# An antibody Fv against a pentapeptide repeat protein

The target, a pentapeptide repeat-containing protein from Cyanophyceae: MNWNQILERYTAGDRDFHGMDFAQAKLSNADLEDVNLSDSDLSRSSLGRANLRHANLSGANLHGADLCHADLQGADLRGADLRGALLLRANLTGANLENADLRWASLTEASPIDLDLSHSQVDRTILPKGFCSNG

The starting Fv: VH: QVQLQQSGPELVRPGVSVKISCKGSGHTFTKSAIHWVRQSHVKSLEWIGVIGTYKGKTNYNQRFKGKATMTVDKSSSTAYLELARLTSEDSAIYYCSRMHGRRGVITRYWGQGTTLTVSS VL: DIMLTQSPLSLPVSLGDQASISCRSSQGLQLSNGYIYLEWYLQKPGQSPKLLIYKASNRFSGVPDRFSGSGSGTDFILKISRVEAEDLGVYYCFQYFEAPYTFGGGTKLEIK

The predicted pose of the binder on its target:
Amino acid sequence: MNWNQILERYTAGDRDFHGMDFAQAKLSNADLEDVNLSDSDLSRSSLGRANLRHANLSGANLHGADLCHADLQGADLRGADLRGALLLRANLTGANLENADLRWASLTEASPIDLDLSHSQVDRTILPKGFCSNG
Amino acid sequence: QVQLQQSGPELVRPGVSVKISCKGSGHTFTKSAIHWVRQSHVKSLEWIGVIGTYKGKTNYNQRFKGKATMTVDKSSSTAYLELARLTSEDSAIYYCSRMHGRRGVITRYWGQGTTLTVSS
Amino acid sequence: DIMLTQSPLSLPVSLGDQASISCRSSQGLQLSNGYIYLEWYLQKPGQSPKLLIYKASNRFSGVPDRFSGSGSGTDFILKISRVEAEDLGVYYCFQYFEAPYTFGGGTKLEIK
Repeated sequence: MNWNQILERYTAGDRDFHGMDFAQAKLSNADLEDVNLSDSDLSRSSLGRANLRHANLSGANLHGADLCHADLQGADLRGADLRGALLLRANLTGANLENADLRWASLTEASPIDLDLSHSQVDRTILPKGFCSNG
Repeated sequence: QVQLQQSGPELVRPGVSVKISCKGSGHTFTKSAIHWVRQSHVKSLEWIGVIGTYKGKTNYNQRFKGKATMTVDKSSSTAYLELARLTSEDSAIYYCSRMHGRRGVITRYWGQGTTLTVSS
Repeated sequence: DIMLTQSPLSLPVSLGDQASISCRSSQGLQLSNGYIYLEWYLQKPGQSPKLLIYKASNRFSGVPDRFSGSGSGTDFILKISRVEAEDLGVYYCFQYFEAPYTFGGGTKLEIK
């Protein structure tokens, strides 16, 4: 499936895009609430300001993705590859980041400010308060 | 179980417009897609279009552009289909169908249908 | 537009028989990950259509296991392993691979 078809299918009620190739997709401001993007390739995609509330992104490749201002409330990010991802002011309230790889990611001003990263991989990660993790 | 309640049958003269309603019941209406489908004796089932219940984004079958207008009202959990400039060829049963998927689990329910009769 | 051609148009059966209904698409309905955008519906007399099978082979919740869907490419089959009286009606295939979405012409399952 071509990434430009995802929005048409979402409008038609389809929510299942498991394992699809959306590398470099241009999905800024997209409404993708409740979507299943598990195990998909979203590397280097533009997802700024996207609505991803309650999305299943488990195991997704989000390497280098732009998620600035994205709404990830209640999203499942278990085992997701977020290396180098930009999450400036993203909403991660209630998101599950267990086993997510956040090395070199930036979470500057992401919500919640006390985001639990204890079960995630961090190294040179900019934390919500702006501190850089030392891994 | 019926989760979509449509408005009652309509008997109308040619040339007028009619507006059919489709009200969600029993669960939230939002974050769904509402498909409109008509069923005539001649052409059986035809897809008219789809409307997303969140922002009202539409996709129309080209054959119904100018004939059909779909809208939603989130506050009343109701979708509407307006049919313009009716002719006897528009006589059919009109259905709404709610498509909802969450994390890959699909749910599809249909309203009971609204019979439209356009007198010749 | 994607055309769906169903056969047979009418399928007379005795109760307890196996039934097979064919749906042929003018083009493929599947994506590279194997997902197939074909559904099967049953419309009983006086009722709205009801979903039986989605993604070509998945039974919808509450649908008896005597119903099965199969197929790939352009050829799809709905099978009923042992027809019961409640199964009588008109069966439709439906594609939502590409707008405008389209239905097959229907197959009427009826008593011989």

The site spans a helix near the target's N-terminus, including Arg9 and Ala12, and loops carrying Gly13, Arg15, Asp16, Asp31, Glu33 and Asp34. Each antibody chain is numbered sequentially. All structures and outcomes here come from comparing computed models, not from measurements.

## The CDR3 loops and CDR-L1

Problem: Heavy-chain arginine 103 to leucine is paired with light-chain asparagine 33 to aspartate. Arg103 grazes target Asn36, His54, Asn56 and Asp76; Asn33 hydrogen-bonds to the target's His18 backbone and rests on Met20. Should this variant outperform the starting design?

Solution: No, it is predicted to do far worse, with no reliable binding pose. Both mutations make the binder more negative, which may suit this acidic surface poorly, but neither is tested alone.

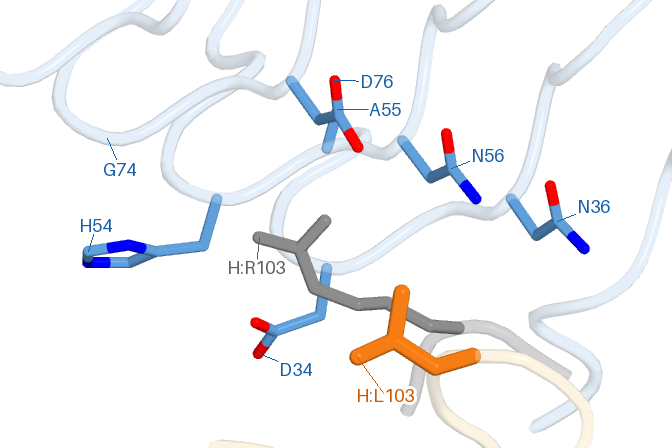
Heavy-chain arginine 103 to leucine, overlaid on the earlier pose, with the old side chain gray, the new one orange and target residues, including Asn36, His54 and Asp76, blue. Dashes in these pictures mark polar contacts in a single prediction; only those that persist from model to model count as bonds in the text.

Problem: Light-chain Tyr101 lies against target Ala12. Would tyrosine 101 to arginine be worth keeping?

Solution: No, predicted binding falls sharply, and no convincing pose emerges. A flexible, charged side chain probably cannot replace the ring against alanine's methyl group.

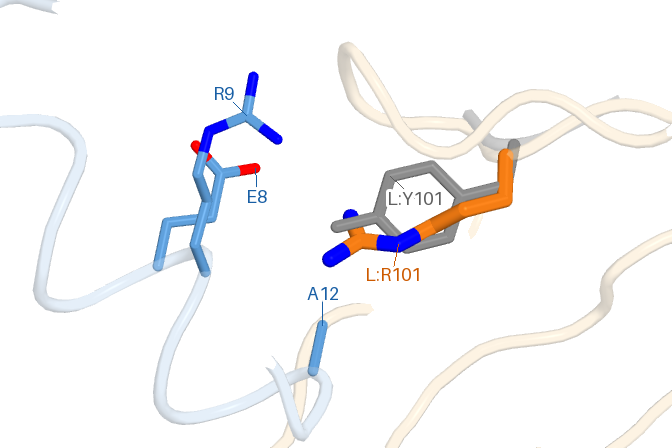
Light-chain tyrosine 101 to arginine, overlaid on the earlier pose, near target Glu8, Arg9 and Ala12.

Problem: Heavy-chain Gly101 brushes target Gly13, Arg15 and Asp34. Could glycine 101 to threonine weaken the interaction?

Solution: Unlikely; it should strengthen it, and this becomes the best design so far. Thr101 forms a backbone-to-backbone hydrogen bond with Gly13, and light-chain Tyr96 engages target Ala12, although some heavy-chain contacts fade. A small, polar side chain may steady the loop without crowding it.

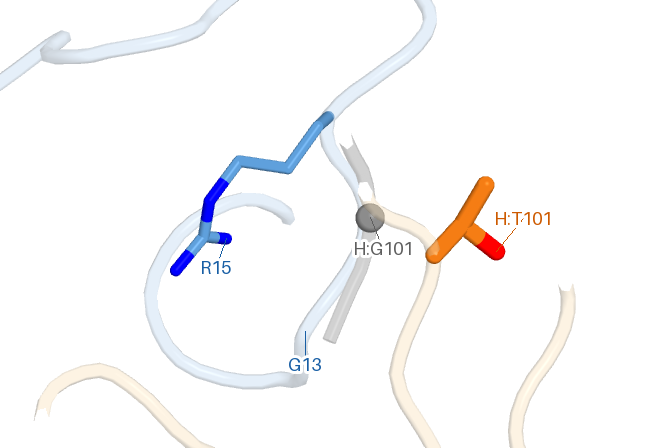
Heavy-chain glycine 101 to threonine, beside target Gly13 and Arg15.

Problem: In the light chain, Glu98 skims target Gln5 and Arg9, while Tyr101 covers Ala12. Is binding tighter or looser after glutamate 98 to tyrosine with tyrosine 101 to arginine?

Solution: Much looser, as modelled. Tyr98 packs against Gln5, but Arg101 hardly reaches Ala12, and light-chain Tyr96 loses that residue too. Arg101 is the likely cause, given its effect alone.

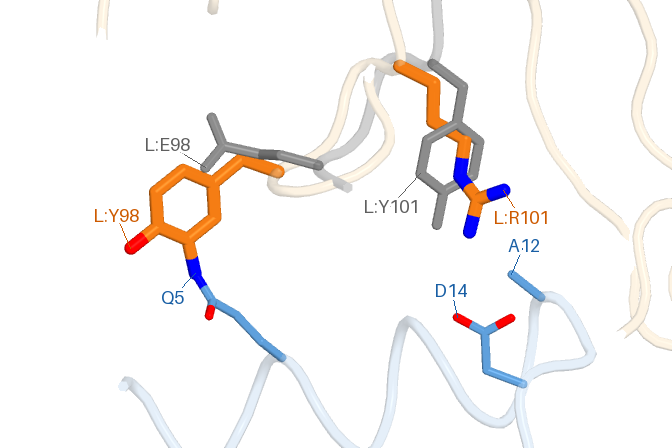
Light-chain glutamate 98 to tyrosine and tyrosine 101 to arginine, with target Gln5, Ala12 and Asp14.

## CDR-H1, CDR-H2 and CDR-L3

Problem: Heavy-chain Ser32 has no lasting target contact. Does serine 32 to aspartate give a poorer binder than the best design so far?

Solution: No, the prediction is about equivalent, and the mutation is not kept. Neighbouring Lys31 gains a salt bridge to target Asp31, but Asp32 itself stays off the target, which probably explains the indifference.

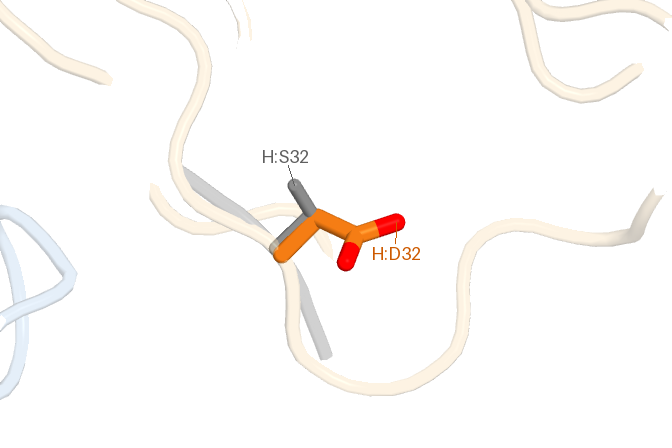
Heavy-chain serine 32 to aspartate, with no target residue close enough to draw.

Problem: Heavy-chain Tyr54 lightly touches target Asp31, and light-chain Glu98 skims Gln5 and Arg9. Could tyrosine 54 to lysine with glutamate 98 to glutamine boost affinity?

Solution: Yes, predicted binding improves, and both are carried forward. Lys54 forms salt bridges with target Asp31 and Glu33, despite the like charge of target Arg53 nearby; Gln98 only grazes Arg9. Charge pairing is a plausible reason, but this step cannot divide the credit.

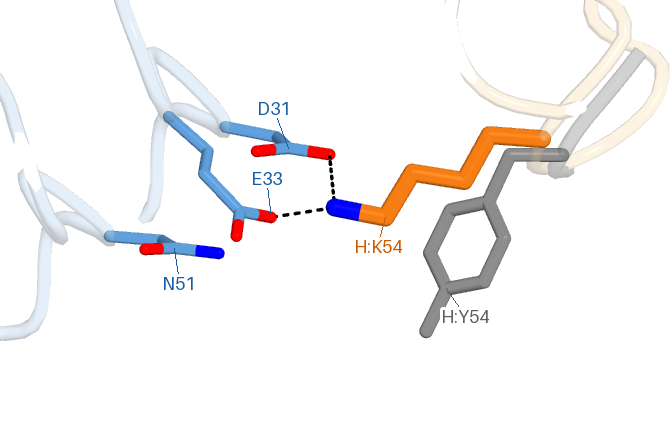
Heavy-chain tyrosine 54 to lysine, with target Asp31, Glu33 and Asn51.

## The central CDR3 contacts

Problem: Heavy-chain His100 makes no consistent contact with the target. Should histidine 100 to leucine outperform the best design so far?

Solution: Yes, it is predicted to, and it is retained. Leu100 packs against target Gly13 and Arg15, while heavy-chain Arg102 settles onto Arg15 and Asp34. Leucine probably suits the exposed glycine and the nonpolar stem of the target's arginine.

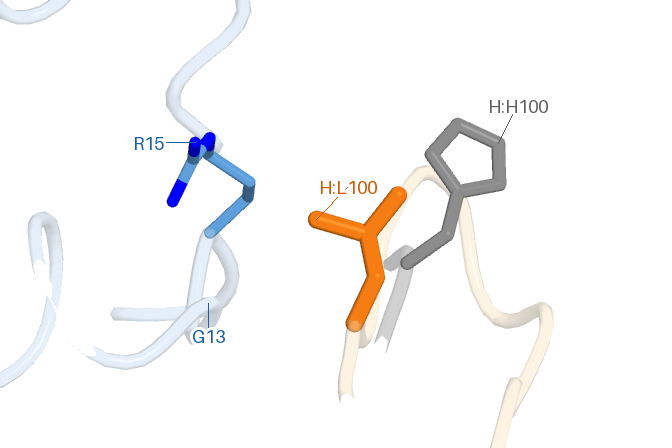
Heavy-chain histidine 100 to leucine, with target Gly13 and Arg15.

Problem: Heavy-chain Thr101 now makes backbone hydrogen bonds with target Gly13 and Arg15. Would threonine 101 to isoleucine be worth adopting?

Solution: No, computed binding declines. Ile101 keeps those bonds and presses on target Asp14, but heavy-chain Arg102 stops packing against Asp34. A larger, nonpolar side chain may sit badly beside aspartate.

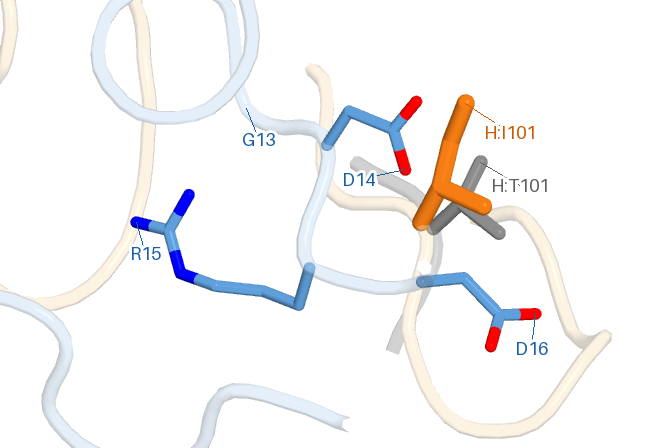
Heavy-chain threonine 101 to isoleucine, with target Gly13 through Asp16.

Problem: Light-chain Ala99 just reaches target Glu8. Could alanine 99 to isoleucine weaken the interaction?

Solution: Unlikely; it should stay similar, so alanine remains. Ile99 packs against Glu8, but light-chain Tyr96 loses its hold on target Ala12. The gain and loss may cancel.

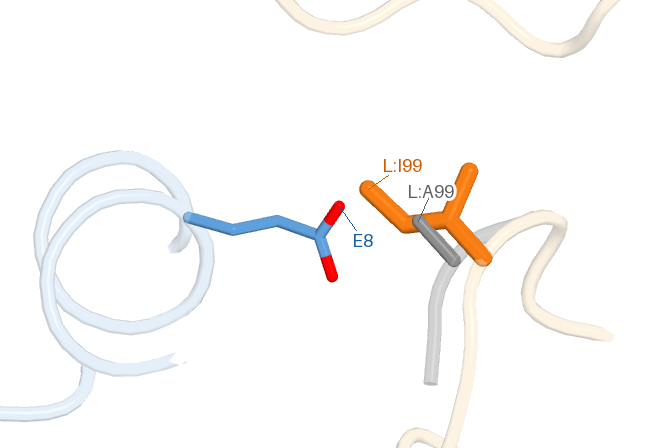
Light-chain alanine 99 to isoleucine, beside target Glu8.

Problem: Heavy-chain Thr101 bonds to the target's Gly13 and Arg15 backbone, and light-chain Ala99 borders Glu8. Is binding tighter or looser after threonine 101 to lysine with alanine 99 to phenylalanine?

Solution: Far looser, by prediction, and the complex has no dependable pose. Either larger side chain might crowd the interface, but there are no contacts to show which.

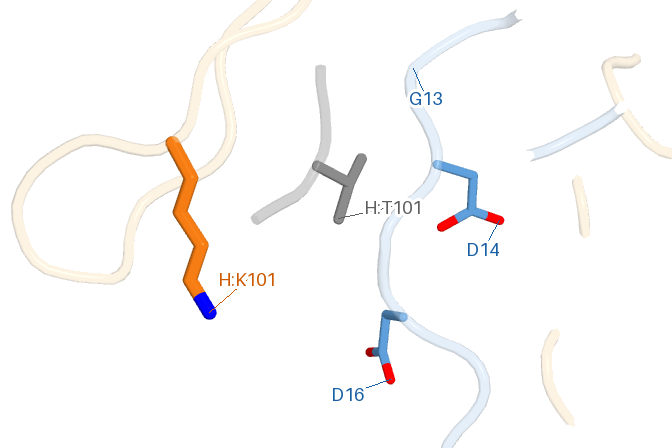
Heavy-chain threonine 101 to lysine, overlaid on the earlier pose, near target Gly13, Asp14 and Asp16.

## CDR-H2, CDR-L1 and CDR-H3

Problem: Heavy-chain Gly52 grazes target Thr11; light-chain Tyr35 packs against and hydrogen-bonds to Asp16. Does glycine 52 to leucine with tyrosine 35 to histidine give a poorer binder?

Solution: Yes, a much poorer one in the model. Leu52 contacts target Tyr10 and Thr11, and His35 keeps the packing but not the hydrogen bond. Heavy-chain Lys31 and Lys54 lose salt bridges to target Glu33 and Asp31, respectively, suggesting a shifted fit.

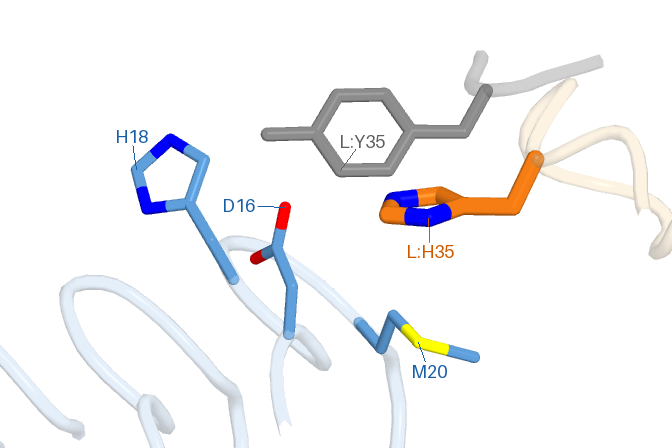
Light-chain tyrosine 35 to histidine, with target Asp16, His18 and Met20.

Problem: Heavy-chain Thr107 has no regular target contact, while light-chain Tyr35 holds Asp16. Could threonine 107 to aspartate with tyrosine 35 to histidine boost affinity?

Solution: No, predicted binding stays about level, and neither is kept. Asp107 remains off the target; His35 packs against Asp16 and Met20 and bonds to the His18 backbone. Heavy-chain Arg103 gains target Asp16 and His18 while Arg102 releases Asp34, perhaps an even trade.

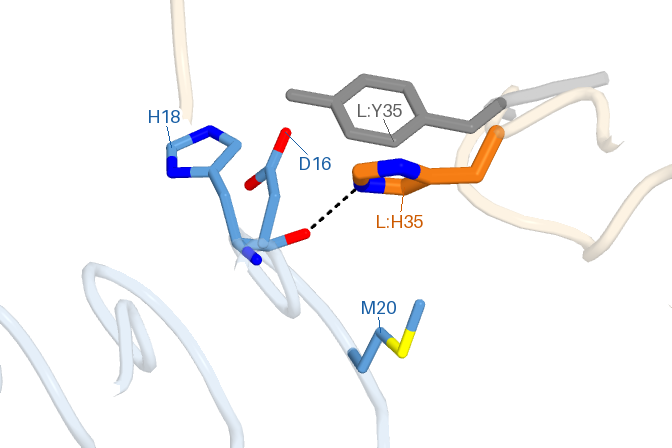
Light-chain tyrosine 35 to histidine, near target Asp16, His18 and Met20.

Problem: Heavy-chain Gly52 sits at the edge of target Thr11. Should glycine 52 to leucine alone outperform the best design so far?

Solution: No, it is predicted to fall far short. Leu52 again meets Tyr10 and Thr11, the same salt bridges break, and heavy-chain Ala33 leaves target Ala12. Leucine probably acts as a wedge, which could account for the earlier paired result.

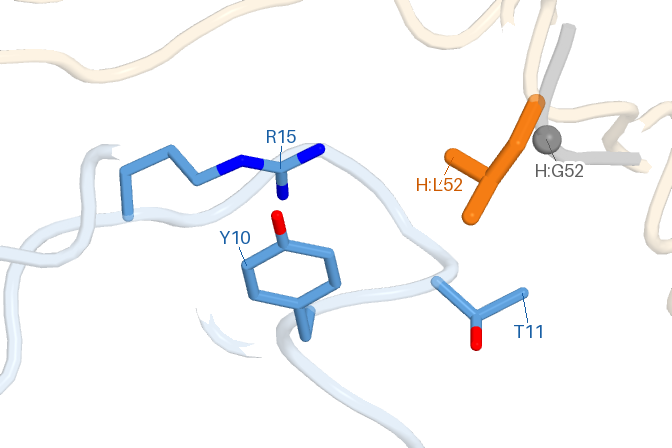
Heavy-chain glycine 52 to leucine, with target Tyr10, Thr11 and Arg15.

Problem: Light-chain Tyr35 both covers and hydrogen-bonds to target Asp16. Would tyrosine 35 to histidine be worth keeping on its own?

Solution: No, modelled binding declines. His35 still packs against Asp16 but seems too short for the hydrogen bond. Heavy-chain Asp107 may have compensated indirectly in the earlier pairing.

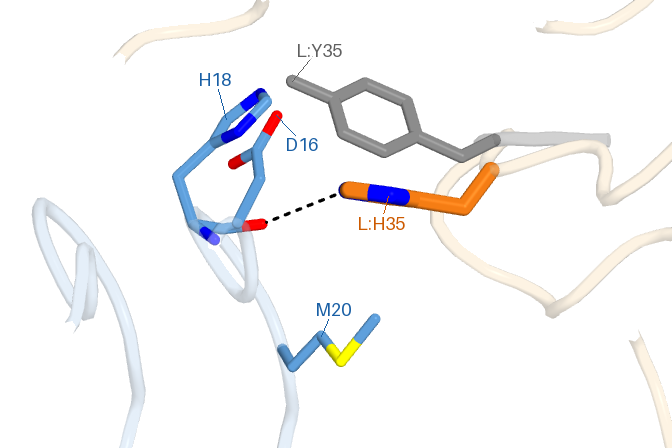
Light-chain tyrosine 35 to histidine, alongside target Asp16, His18 and Met20.

Problem: Heavy-chain Thr101 pairs its backbone with target Gly13 and Arg15. Could threonine 101 to proline weaken the interaction?

Solution: Yes, it is expected to weaken it greatly. Pro101 touches both residues without the hydrogen bonds, and heavy-chain Leu100 slips off Gly13. Proline lacks a backbone NH and restricts loop shape, which likely disrupts the pairing.

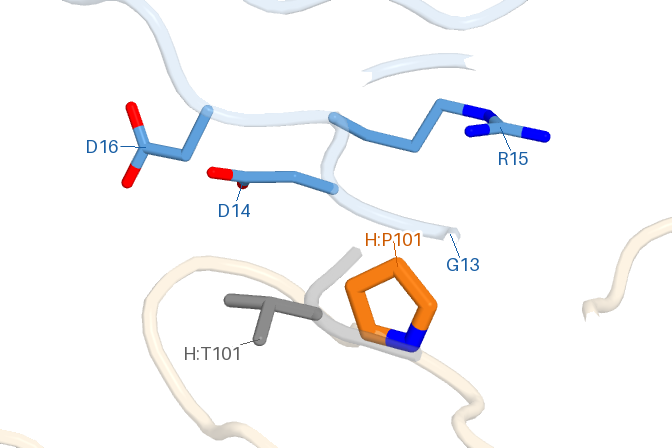
Heavy-chain threonine 101 to proline, with target Gly13 through Asp16.

## What this target wants

The best design overall combines heavy-chain Lys54, Leu100 and Thr101 with light-chain Gln98. It has a confidently modelled interface and is predicted to bind far better than the start.

Its sequence: VH: QVQLQQSGPELVRPGVSVKISCKGSGHTFTKSAIHWVRQSHVKSLEWIGVIGTKKGKTNYNQRFKGKATMTVDKSSSTAYLELARLTSEDSAIYYCSRMLTRRGVITRYWGQGTTLTVSS VL: DIMLTQSPLSLPVSLGDQASISCRSSQGLQLSNGYIYLEWYLQKPGQSPKLLIYKASNRFSGVPDRFSGSGSGTDFILKISRVEAEDLGVYYCFQYFQAPYTFGGGTKLEIK

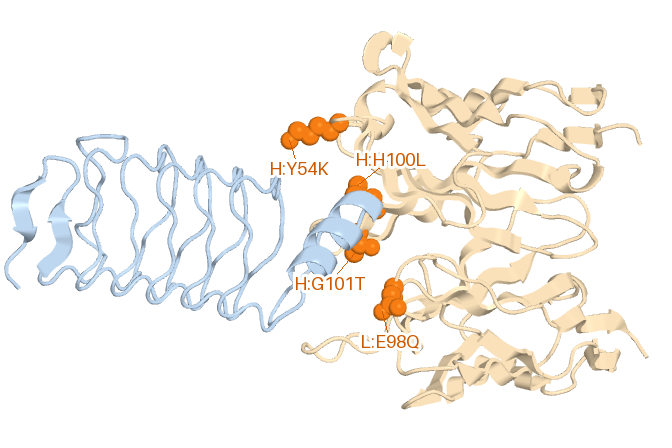
The whole final complex, target pale blue and binder pale orange, with side chains that differ from the start as orange spheres.

In the heavy chain, the predictions favor nonpolar leucine at 100 and small, polar threonine at 101 against the target's Gly13–Arg15 stretch. They also favor keeping glycine at 52, and appear to suit positive side chains at 31, 54 and 102, facing target Asp31, Glu33 and Asp34. In the light chain, they favor tyrosine at 35 for target Asp16 and at 101 for Ala12.

They argue against bulk at heavy-chain 52, isoleucine or proline at heavy-chain 101, and arginine at light-chain 101. Added packing is unlikely to help when it costs the backbone hydrogen bonds, salt bridges or Ala12 contacts already in place.